The target is a PaaI family thioesterase from Streptomyces.

Target sequence: MLPTQRHPLDDLLGIRYEEVSAGRVLASLLLSPRIHGATGTVHGGVLAALTESAASAGGTLNTGEGEAAVCADTQIHHVRPAVSGTLHVCAVPVHRGFTQQLWSAEVFDDRNRLVSCATVQLLHVARDRAAAPAH

Starting nanobody binder, numbered sequentially along the chain: EVQLVESGGGVVQPGGSLRLSCAASGFTLGFRQIYWYRQAAGIERELIAAILLAVQPIYVDSVKGRFTISRDNSENTMYLQMNSLRAEDTGLYYCATPGITKDGRPDFYWGQGTLVTVSS

The two are predicted to dock like this:
């Protein structure tokens, strides 16, 4: 079953969703050298993308018809480098408001060690406005 | 083996206080984001408090100002101080943290819960 909220970057990175619901998102990412940074470990920006994608996927399920949840801010702390294997993210909402949400996300390696943790602020936007030119 | 064990529940009169503890073993709390949930009879578990990265702890409106979540990393334990308890606070209280479970999937680790009964 394909998720209805796939993004081209998720496909490019190889992010696989295991569960997507309004109350929780589980996803994984197989590591490879193509996503390593200069130190030979996974690039910190990839971890930010993983947590943002997970939060946005679940967050959009908490919006009204014709809306999506888009990331306005991500605060992420990287606590352990990762080189190979699979990373796993668990994301849950901690606040679901009328116009915004706050999600928490934690990334683990295959040995259940914390790699990164994040908080992601989402804003509700109309899908039609996403195509409108900025003033 | 990863375990969370809640304690500190009991019977208390309205307006009273309780302090719940959640001892973690098999992993270090460290920077992990930490949660308390409660489950009243006939209702799904609801998040009531959380400690998140680099922000003030978060509370749902029904407990804000009355409950305080905290952690002691030296004891690998998190706490929920509950003051000014009300009848609607009656329920089973769970601590939780995400991780990789024994079947290799990301999920929450849950304790077995500790019962809080607020009655006159």
């Amino acid at each position: 079953m394909l998720p209805t909220q796939r993004h081209p970057l998720d496909d490019l990175l190889g992010i696989r969703y295991e569960e997507v619901s309004a109350g929780r998102v589980l996803a994984s990412l197989l590591l490879s050298p193509r996503i390593h940074g200069a130190t030979g470990t996974v690039h910190g920006g990839v971890l930010a993308a993983l947590t943002e994608s997970a939060a946005s996927a679940g967050g959009t399920l908490n919006t009204g018809e014709g809306e999506a949840a888009v990331c306005a801010d991500t605060q992420i702390h990287h606590v352990r480098p990762a080189v190979s294997g699979t990373l796993h993210v668990c994301a849950v909402p901690v606040h679901r408001g009328f116009t915004q949400q706050l999600w928490s996300a934690e990334v683990f390696d295959d040995r259940n060690r914390l790699v990164s943790c994040a908080t992601v602020q989402l804003l509700h936007v109309a899908r039609d406005r996403a195509a409108a030119p900025a003033h | 083996e990863v375990q969370l064990v809640e304690s500190g529940g009991g019977v208390v009169q309205p307006g009273g206080s309780l302090r719940l503890s959640c001892a973690a073993s098999g992993f270090t709390l460290g920077f992990r984001q930490i949660y308390w949930y409660r489950q009243a009879a006939g209702i799904e578990r609801e998040l009531i408090a959380a400690i998140l990265l680099a922000v003030q702890p978060i509370y749902v409106d029904s407990v804000k100002g009355r409950f305080t979540i905290s952690r002691d990393n030296s004891e690998n334990t998190m706490y929920l101080q509950m003051n000014s308890l009300r009848a609607e606070d009656t329920g089973l209280y769970y601590c939780a943290t995400p991780g990789i479970t024994k079947d290799g999937r990301p999920d929450f680790y849950w304790g077995q819960g500790t019962l809080v009964t607020v009655s006159s």

All structures and binding effects here are computational predictions, not laboratory measurements.

## Round 1

Does changing binder tyrosine 35 to valine, in CDR1, improve binding?

Result: No, predicted binding is worse. Tyr35 rests against target Val92 and hydrogen-bonds to target Ser104. Valine lacks both the reach and the hydroxyl, a plausible cause, though the variant cannot be placed reliably.

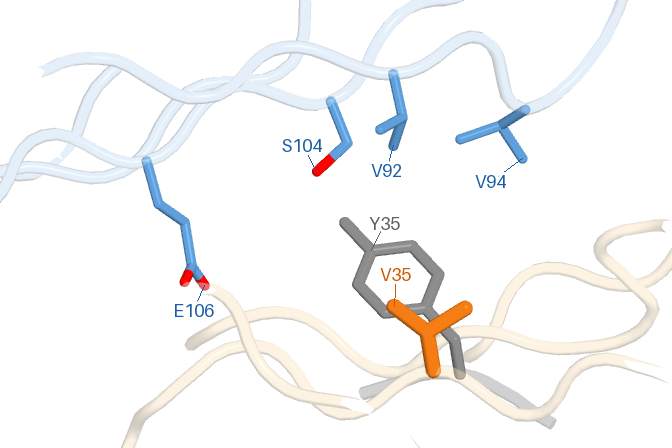
Tyrosine 35 to valine, with the old side chain gray, the new one orange, and target residues including Val92 and Ser104 blue. Each close-up shows one of several predicted models, with close polar atoms joined by dashes; the text goes by what most predictions agree on, which may be fewer bonds.

## Round 2

Does binder aspartate 107 to alanine, in CDR3, improve, impair or maintain binding?

Result: It is predicted to impair binding. Alanine cannot keep the aspartate's salt bridge to target Arg24. That may matter in this design, but no dependable structure emerges to confirm it.

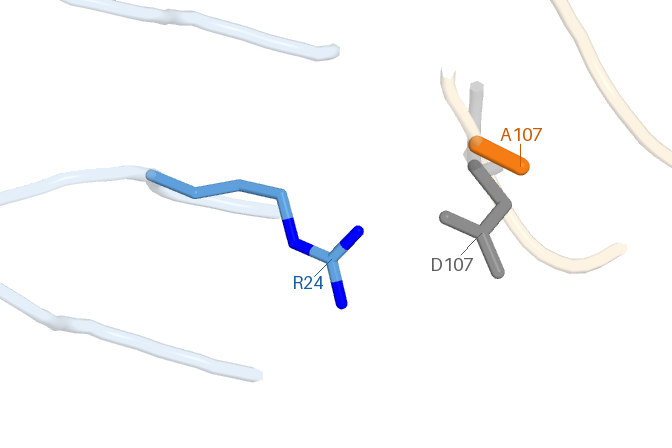
Aspartate 107 to alanine, beside target Arg24.

## Round 3

How does predicted affinity respond to binder isoleucine 100 to valine, in CDR3?

Result: It rises sharply, and this variant becomes the current lead. Both residues meet target His88, Phe108 and Asn112, with a backbone hydrogen bond to Asn112. Binder Tyr35 gains packing against target Ser104. The smaller valine may seat the loop better, though the contacts hardly explain so large a gain.

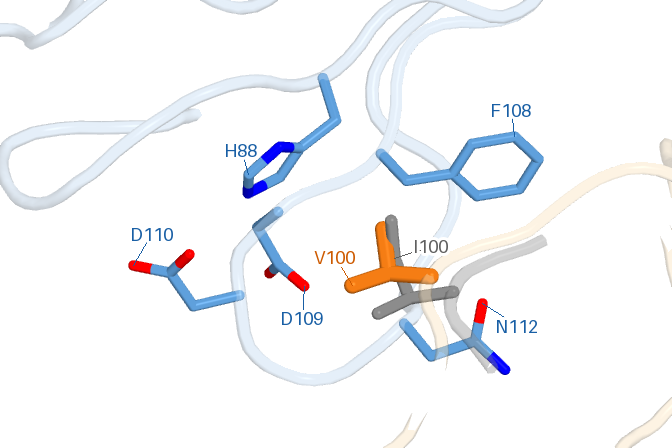
Isoleucine 100 to valine, with target His88, Phe108 and Asn112.

## Round 4

Would glutamine 33 to serine, in CDR1, hurt the binder's grip?

Result: No, the predicted grip improves, and the substitution is kept. Gln33 hydrogen-bonds to target Ser104 and lies against target Glu106. Serine instead hydrogen-bonds to Glu106, keeping the backbone bond to it, while binder Tyr35 loses its added packing. A short hydroxyl side chain seems to suit the nearby carboxylate.

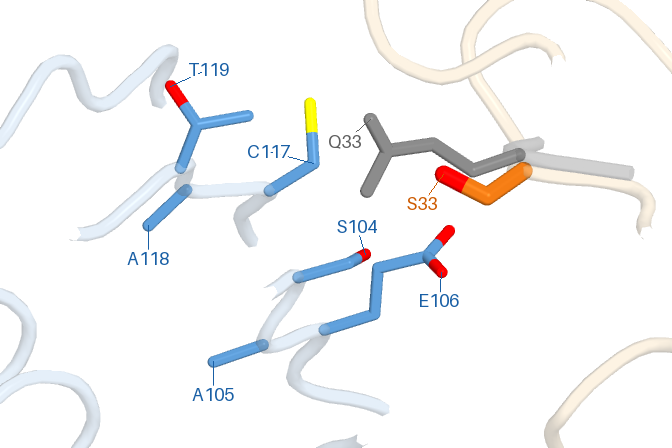
Glutamine 33 to serine, with target Ser104 and Glu106.

## Round 5

How does binder arginine 32 to serine, in CDR1, rate for binding?

Result: Harmful, the prediction suggests. Arg32 leans on target Phe108 and hydrogen-bonds to the backbone of target Asn112. Serine appears too short for either role and only grazes target Glu106, which binder Pro98 stops contacting.

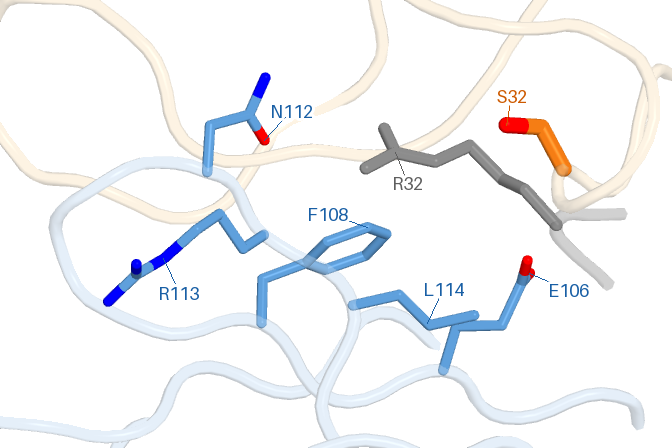
Arginine 32 to serine, with target Glu106, Phe108 and Asn112.

## Round 6

Does binder phenylalanine 108 to leucine, in CDR3, strengthen binding?

Result: No, predicted binding stays about the same, and the current lead stands. Leucine keeps the contacts with target Cys90 and Val92 but drops those with Arg24 and Leu26, suggesting that the aromatic ring is dispensable.

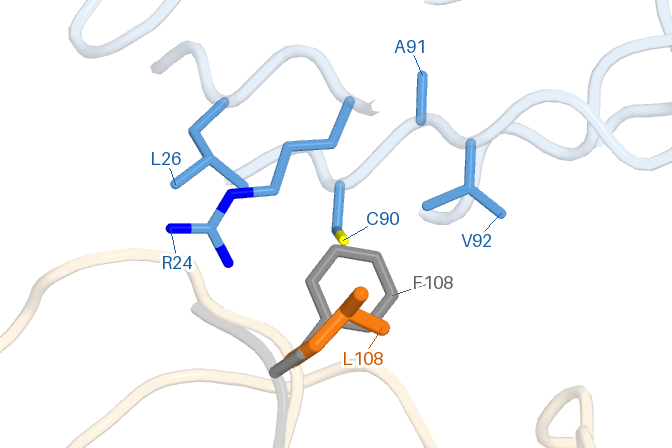
Binder phenylalanine 108 to leucine, with target Arg24, Leu26, Cys90 and Val92.

## Round 7

Together, do binder leucine 53 to histidine (CDR2) and proline 98 to methionine (CDR3) improve, impair or maintain binding?

Result: They are expected to impair it. His53 retains contact with target His77 and Cys117. Met98 adds target Val92 and Ser104 to proline's Cys90, Glu106 and Phe108. However, binder Ile58 leaves target Val94, and binder Arg105 and Pro106 lose target Glu18. The loops may shift, but neither substitution can be blamed alone.

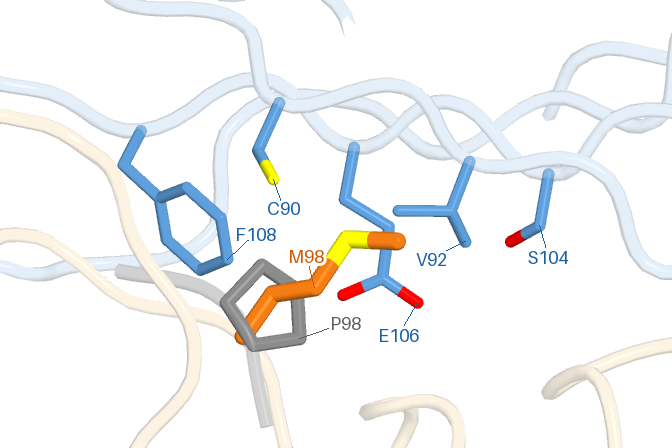
Proline 98 to methionine, with target Cys90, Val92, Ser104 and Glu106.

## Round 8

What happens to predicted affinity with binder glycine 99 to glutamate plus valine 100 to methionine, both in CDR3?

Result: It falls steeply. Gly99 and Val100 lie by target Phe108 and Asn112, where larger side chains may crowd the loop. With paired substitutions and no reliable structure, the cause remains uncertain.

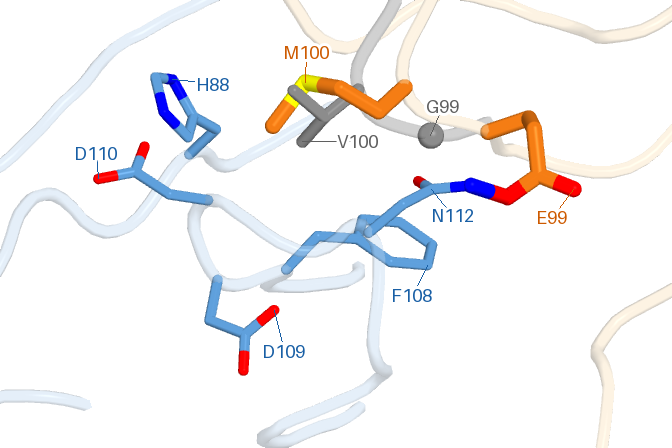
Glycine 99 to glutamate and valine 100 to methionine, with target His88, Phe108 and Asn112.

## Round 9

Would aspartate 107 to leucine hurt the binder's grip?

Result: Yes, predicted binding weakens greatly. Leucine gives up the salt bridge to target Arg24 and merely brushes target Leu26 and Cys90. Binder Arg105 also loses its bridge to target Glu18, and binder Leu52 and Phe108 lose some packing. The hydrophobic bulk seems to disturb the interface while adding little.

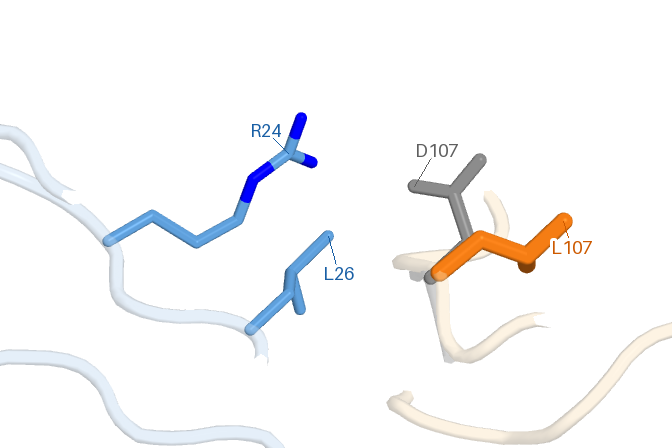
Aspartate 107 to leucine, with target Arg24 and Leu26.

## Round 10

How does binder aspartate 107 to alanine, combined with phenylalanine 108 to leucine, rate for binding?

Result: Beneficial in the prediction, and both join the current lead. The salt bridge to target Arg24 disappears, but binder Leu108 lies against Arg24 as well as target Cys90 and Val92, and binder Pro106 gains target Ala27. Alone, the alanine impairs the starting design and the leucine is neutral in round 6, so the effect appears to depend on context. Two smaller neighbours may let the loop settle better.

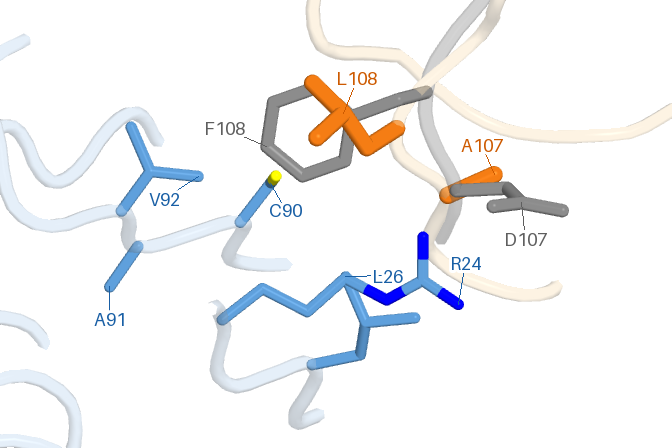
Aspartate 107 to alanine and phenylalanine 108 to leucine, with target Arg24, Cys90 and Val92.

## Round 11

Does glycine 99 to alanine make the binder bind better?

Result: No, predicted binding is far worse. Either residue only skims target Phe108 and Asn112, yet binder Arg32 loses a hydrogen bond to Asn112, and binder Pro106 and Leu108 lose target Ala27 and Arg24, respectively. The loop may need glycine's small size or backbone freedom.

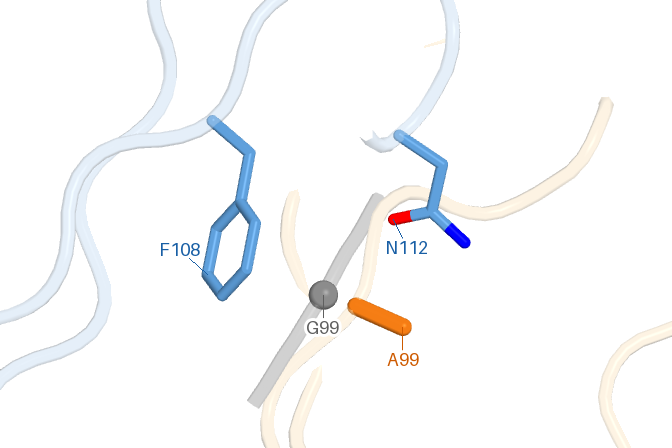
Glycine 99 to alanine, with target Phe108 and Asn112.

## Round 12

Does binder proline 106 to valine, in CDR3, improve, impair or maintain binding?

Result: It impairs modelled binding. Valine keeps target Leu26 and His88 and gains Cys90, but loses Glu18 and Ala27. The salt bridge from binder Arg105 also goes. Proline's rigid ring probably helps shape this stretch.

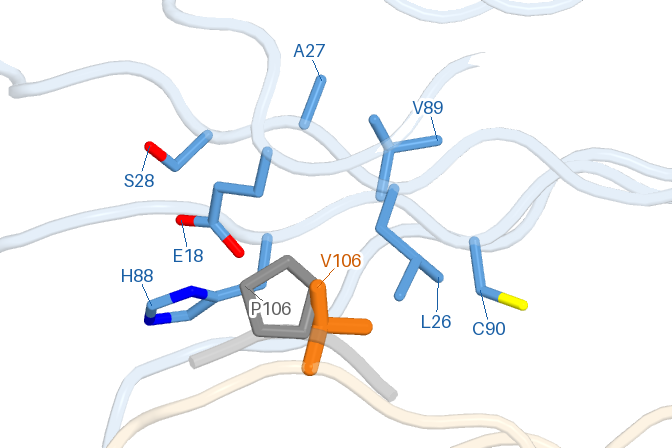
Proline 106 to valine, with target Glu18, Leu26, His88 and Cys90.

## Round 13

How does predicted affinity change with binder arginine 32 to valine plus alanine 54 to tyrosine, the latter in CDR2?

Result: It drops sharply. Val32 still touches target Phe108 but cannot make arginine's hydrogen bonds to target Asn112. Tyr54 extends beyond target His77 to Val79 and Cys117. Losing the arginine plausibly hurts, as in round 5, though the tyrosine's share is unknown.

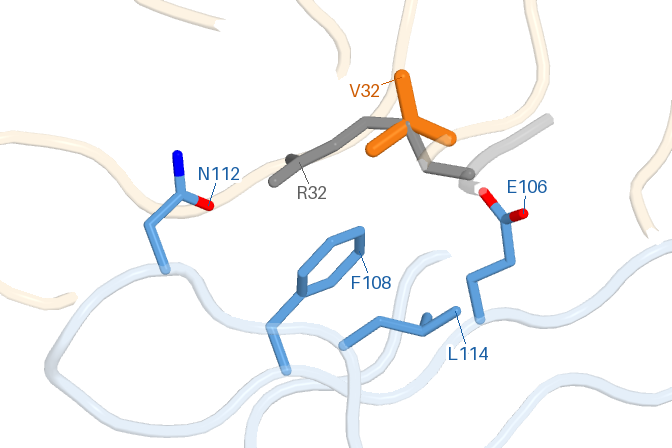
Arginine 32 to valine, with target Phe108 and Asn112.

## Round 14

Would serine 33 to arginine hurt the binder's grip?

Result: Yes, computed binding is much weaker. Arginine gains a salt bridge to target Glu106 and a hydrogen bond to the backbone of target Ala118, but binder Leu52 and Ala54 lose target Ser104 and His77, respectively. Its bulk may displace CDR2, consistent with serine also outperforming the longer glutamine.

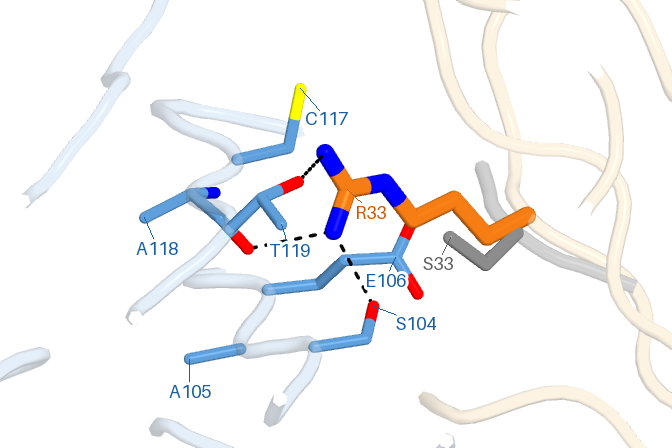
Serine 33 to arginine, with target Ser104, Glu106 and Ala118.

## Round 15

How does binder leucine 52 to phenylalanine (CDR2), with proline 98 to lysine, rate for binding?

Result: Very harmful, by prediction. Phe52 adds target Thr119 to leucine's Val94 and Ser104. Lys98 gains hydrogen bonds to target Ser104 and a salt bridge to Glu106, while binder Ala54, Pro106 and Leu108 lose packing. Crowding or the cost of burying a charge may outweigh the gains, but the two substitutions cannot be separated.

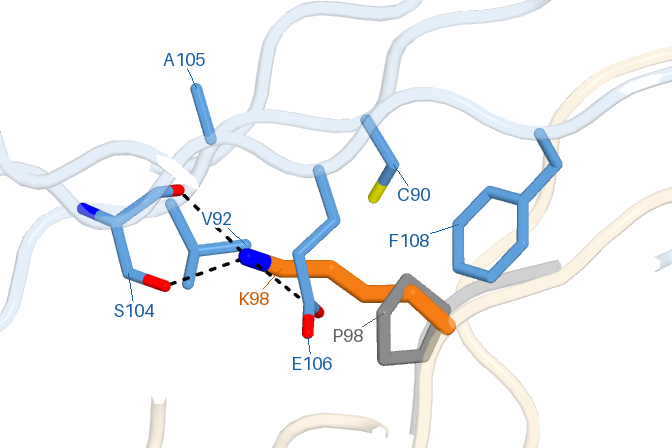
Proline 98 to lysine, with target Cys90, Ser104 and Glu106.

## Round 16

Does binder arginine 105 to lysine, in CDR3, improve binding?

Result: No, predicted binding holds about steady, and the current lead is unchanged. Lysine loses the salt bridge to target Glu18 and only brushes that residue and target His88, so the bridge probably contributes little.

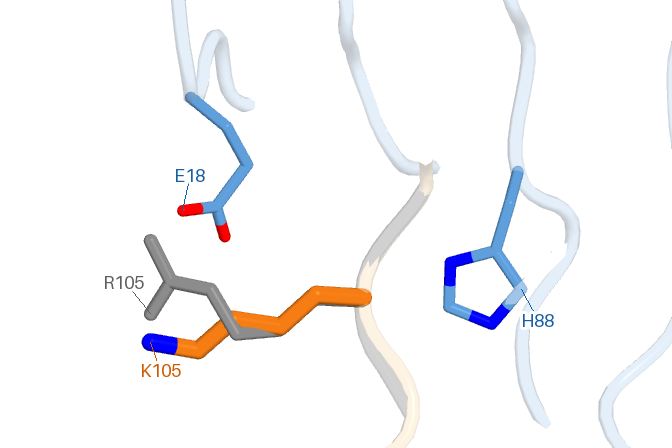
Arginine 105 to lysine, with target Glu18 and His88.

## The best design

The round 10 design is best overall, with far better predicted binding than the start. It carries glutamine 33 to serine, isoleucine 100 to valine, aspartate 107 to alanine and phenylalanine 108 to leucine.

Final sequence: EVQLVESGGGVVQPGGSLRLSCAASGFTLGFRSIYWYRQAAGIERELIAAILLAVQPIYVDSVKGRFTISRDNSENTMYLQMNSLRAEDTGLYYCATPGVTKDGRPALYWGQGTLVTVSS

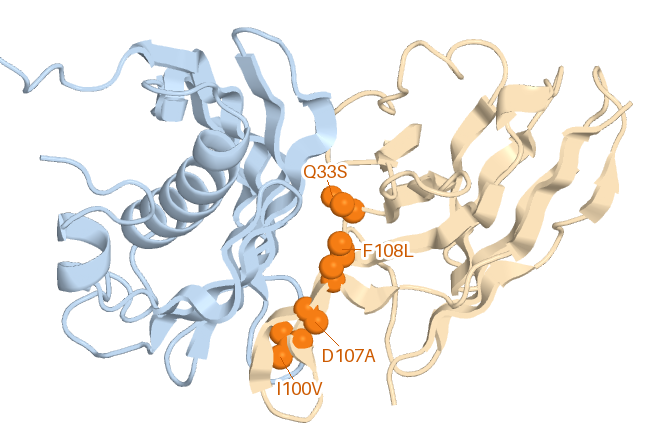
The final complex, with the target pale blue, the binder pale orange and the side chains that differ from the start as orange spheres.

## What this target wants

The predictions favor compact side chains against the target's strands, anchored by specific hydrogen bonds. In the binder's CDR1, that means a long Arg32 reaching target Phe108 and Asn112, a small polar Ser33 at target Glu106, and an aromatic, hydroxyl-bearing Tyr35 at target Val92 and Ser104.

In CDR3, they favor Gly99, a modest hydrophobic Val100 by target His88 and Phe108, a rigid Pro106 by target Leu26, and Ala107 paired with Leu108, which covers target Cys90 and Val92. Binder Pro98 and the nonpolar Leu52, Leu53 and Ala54 supply further packing, though their replacements are tested only in pairs.

The predictions disfavor shortening binder residues 32 or 35, enlarging 33, 99 or 100, and placing leucine at 107. Extra contacts or salt bridges do not ensure better predicted binding, especially when packing is lost elsewhere.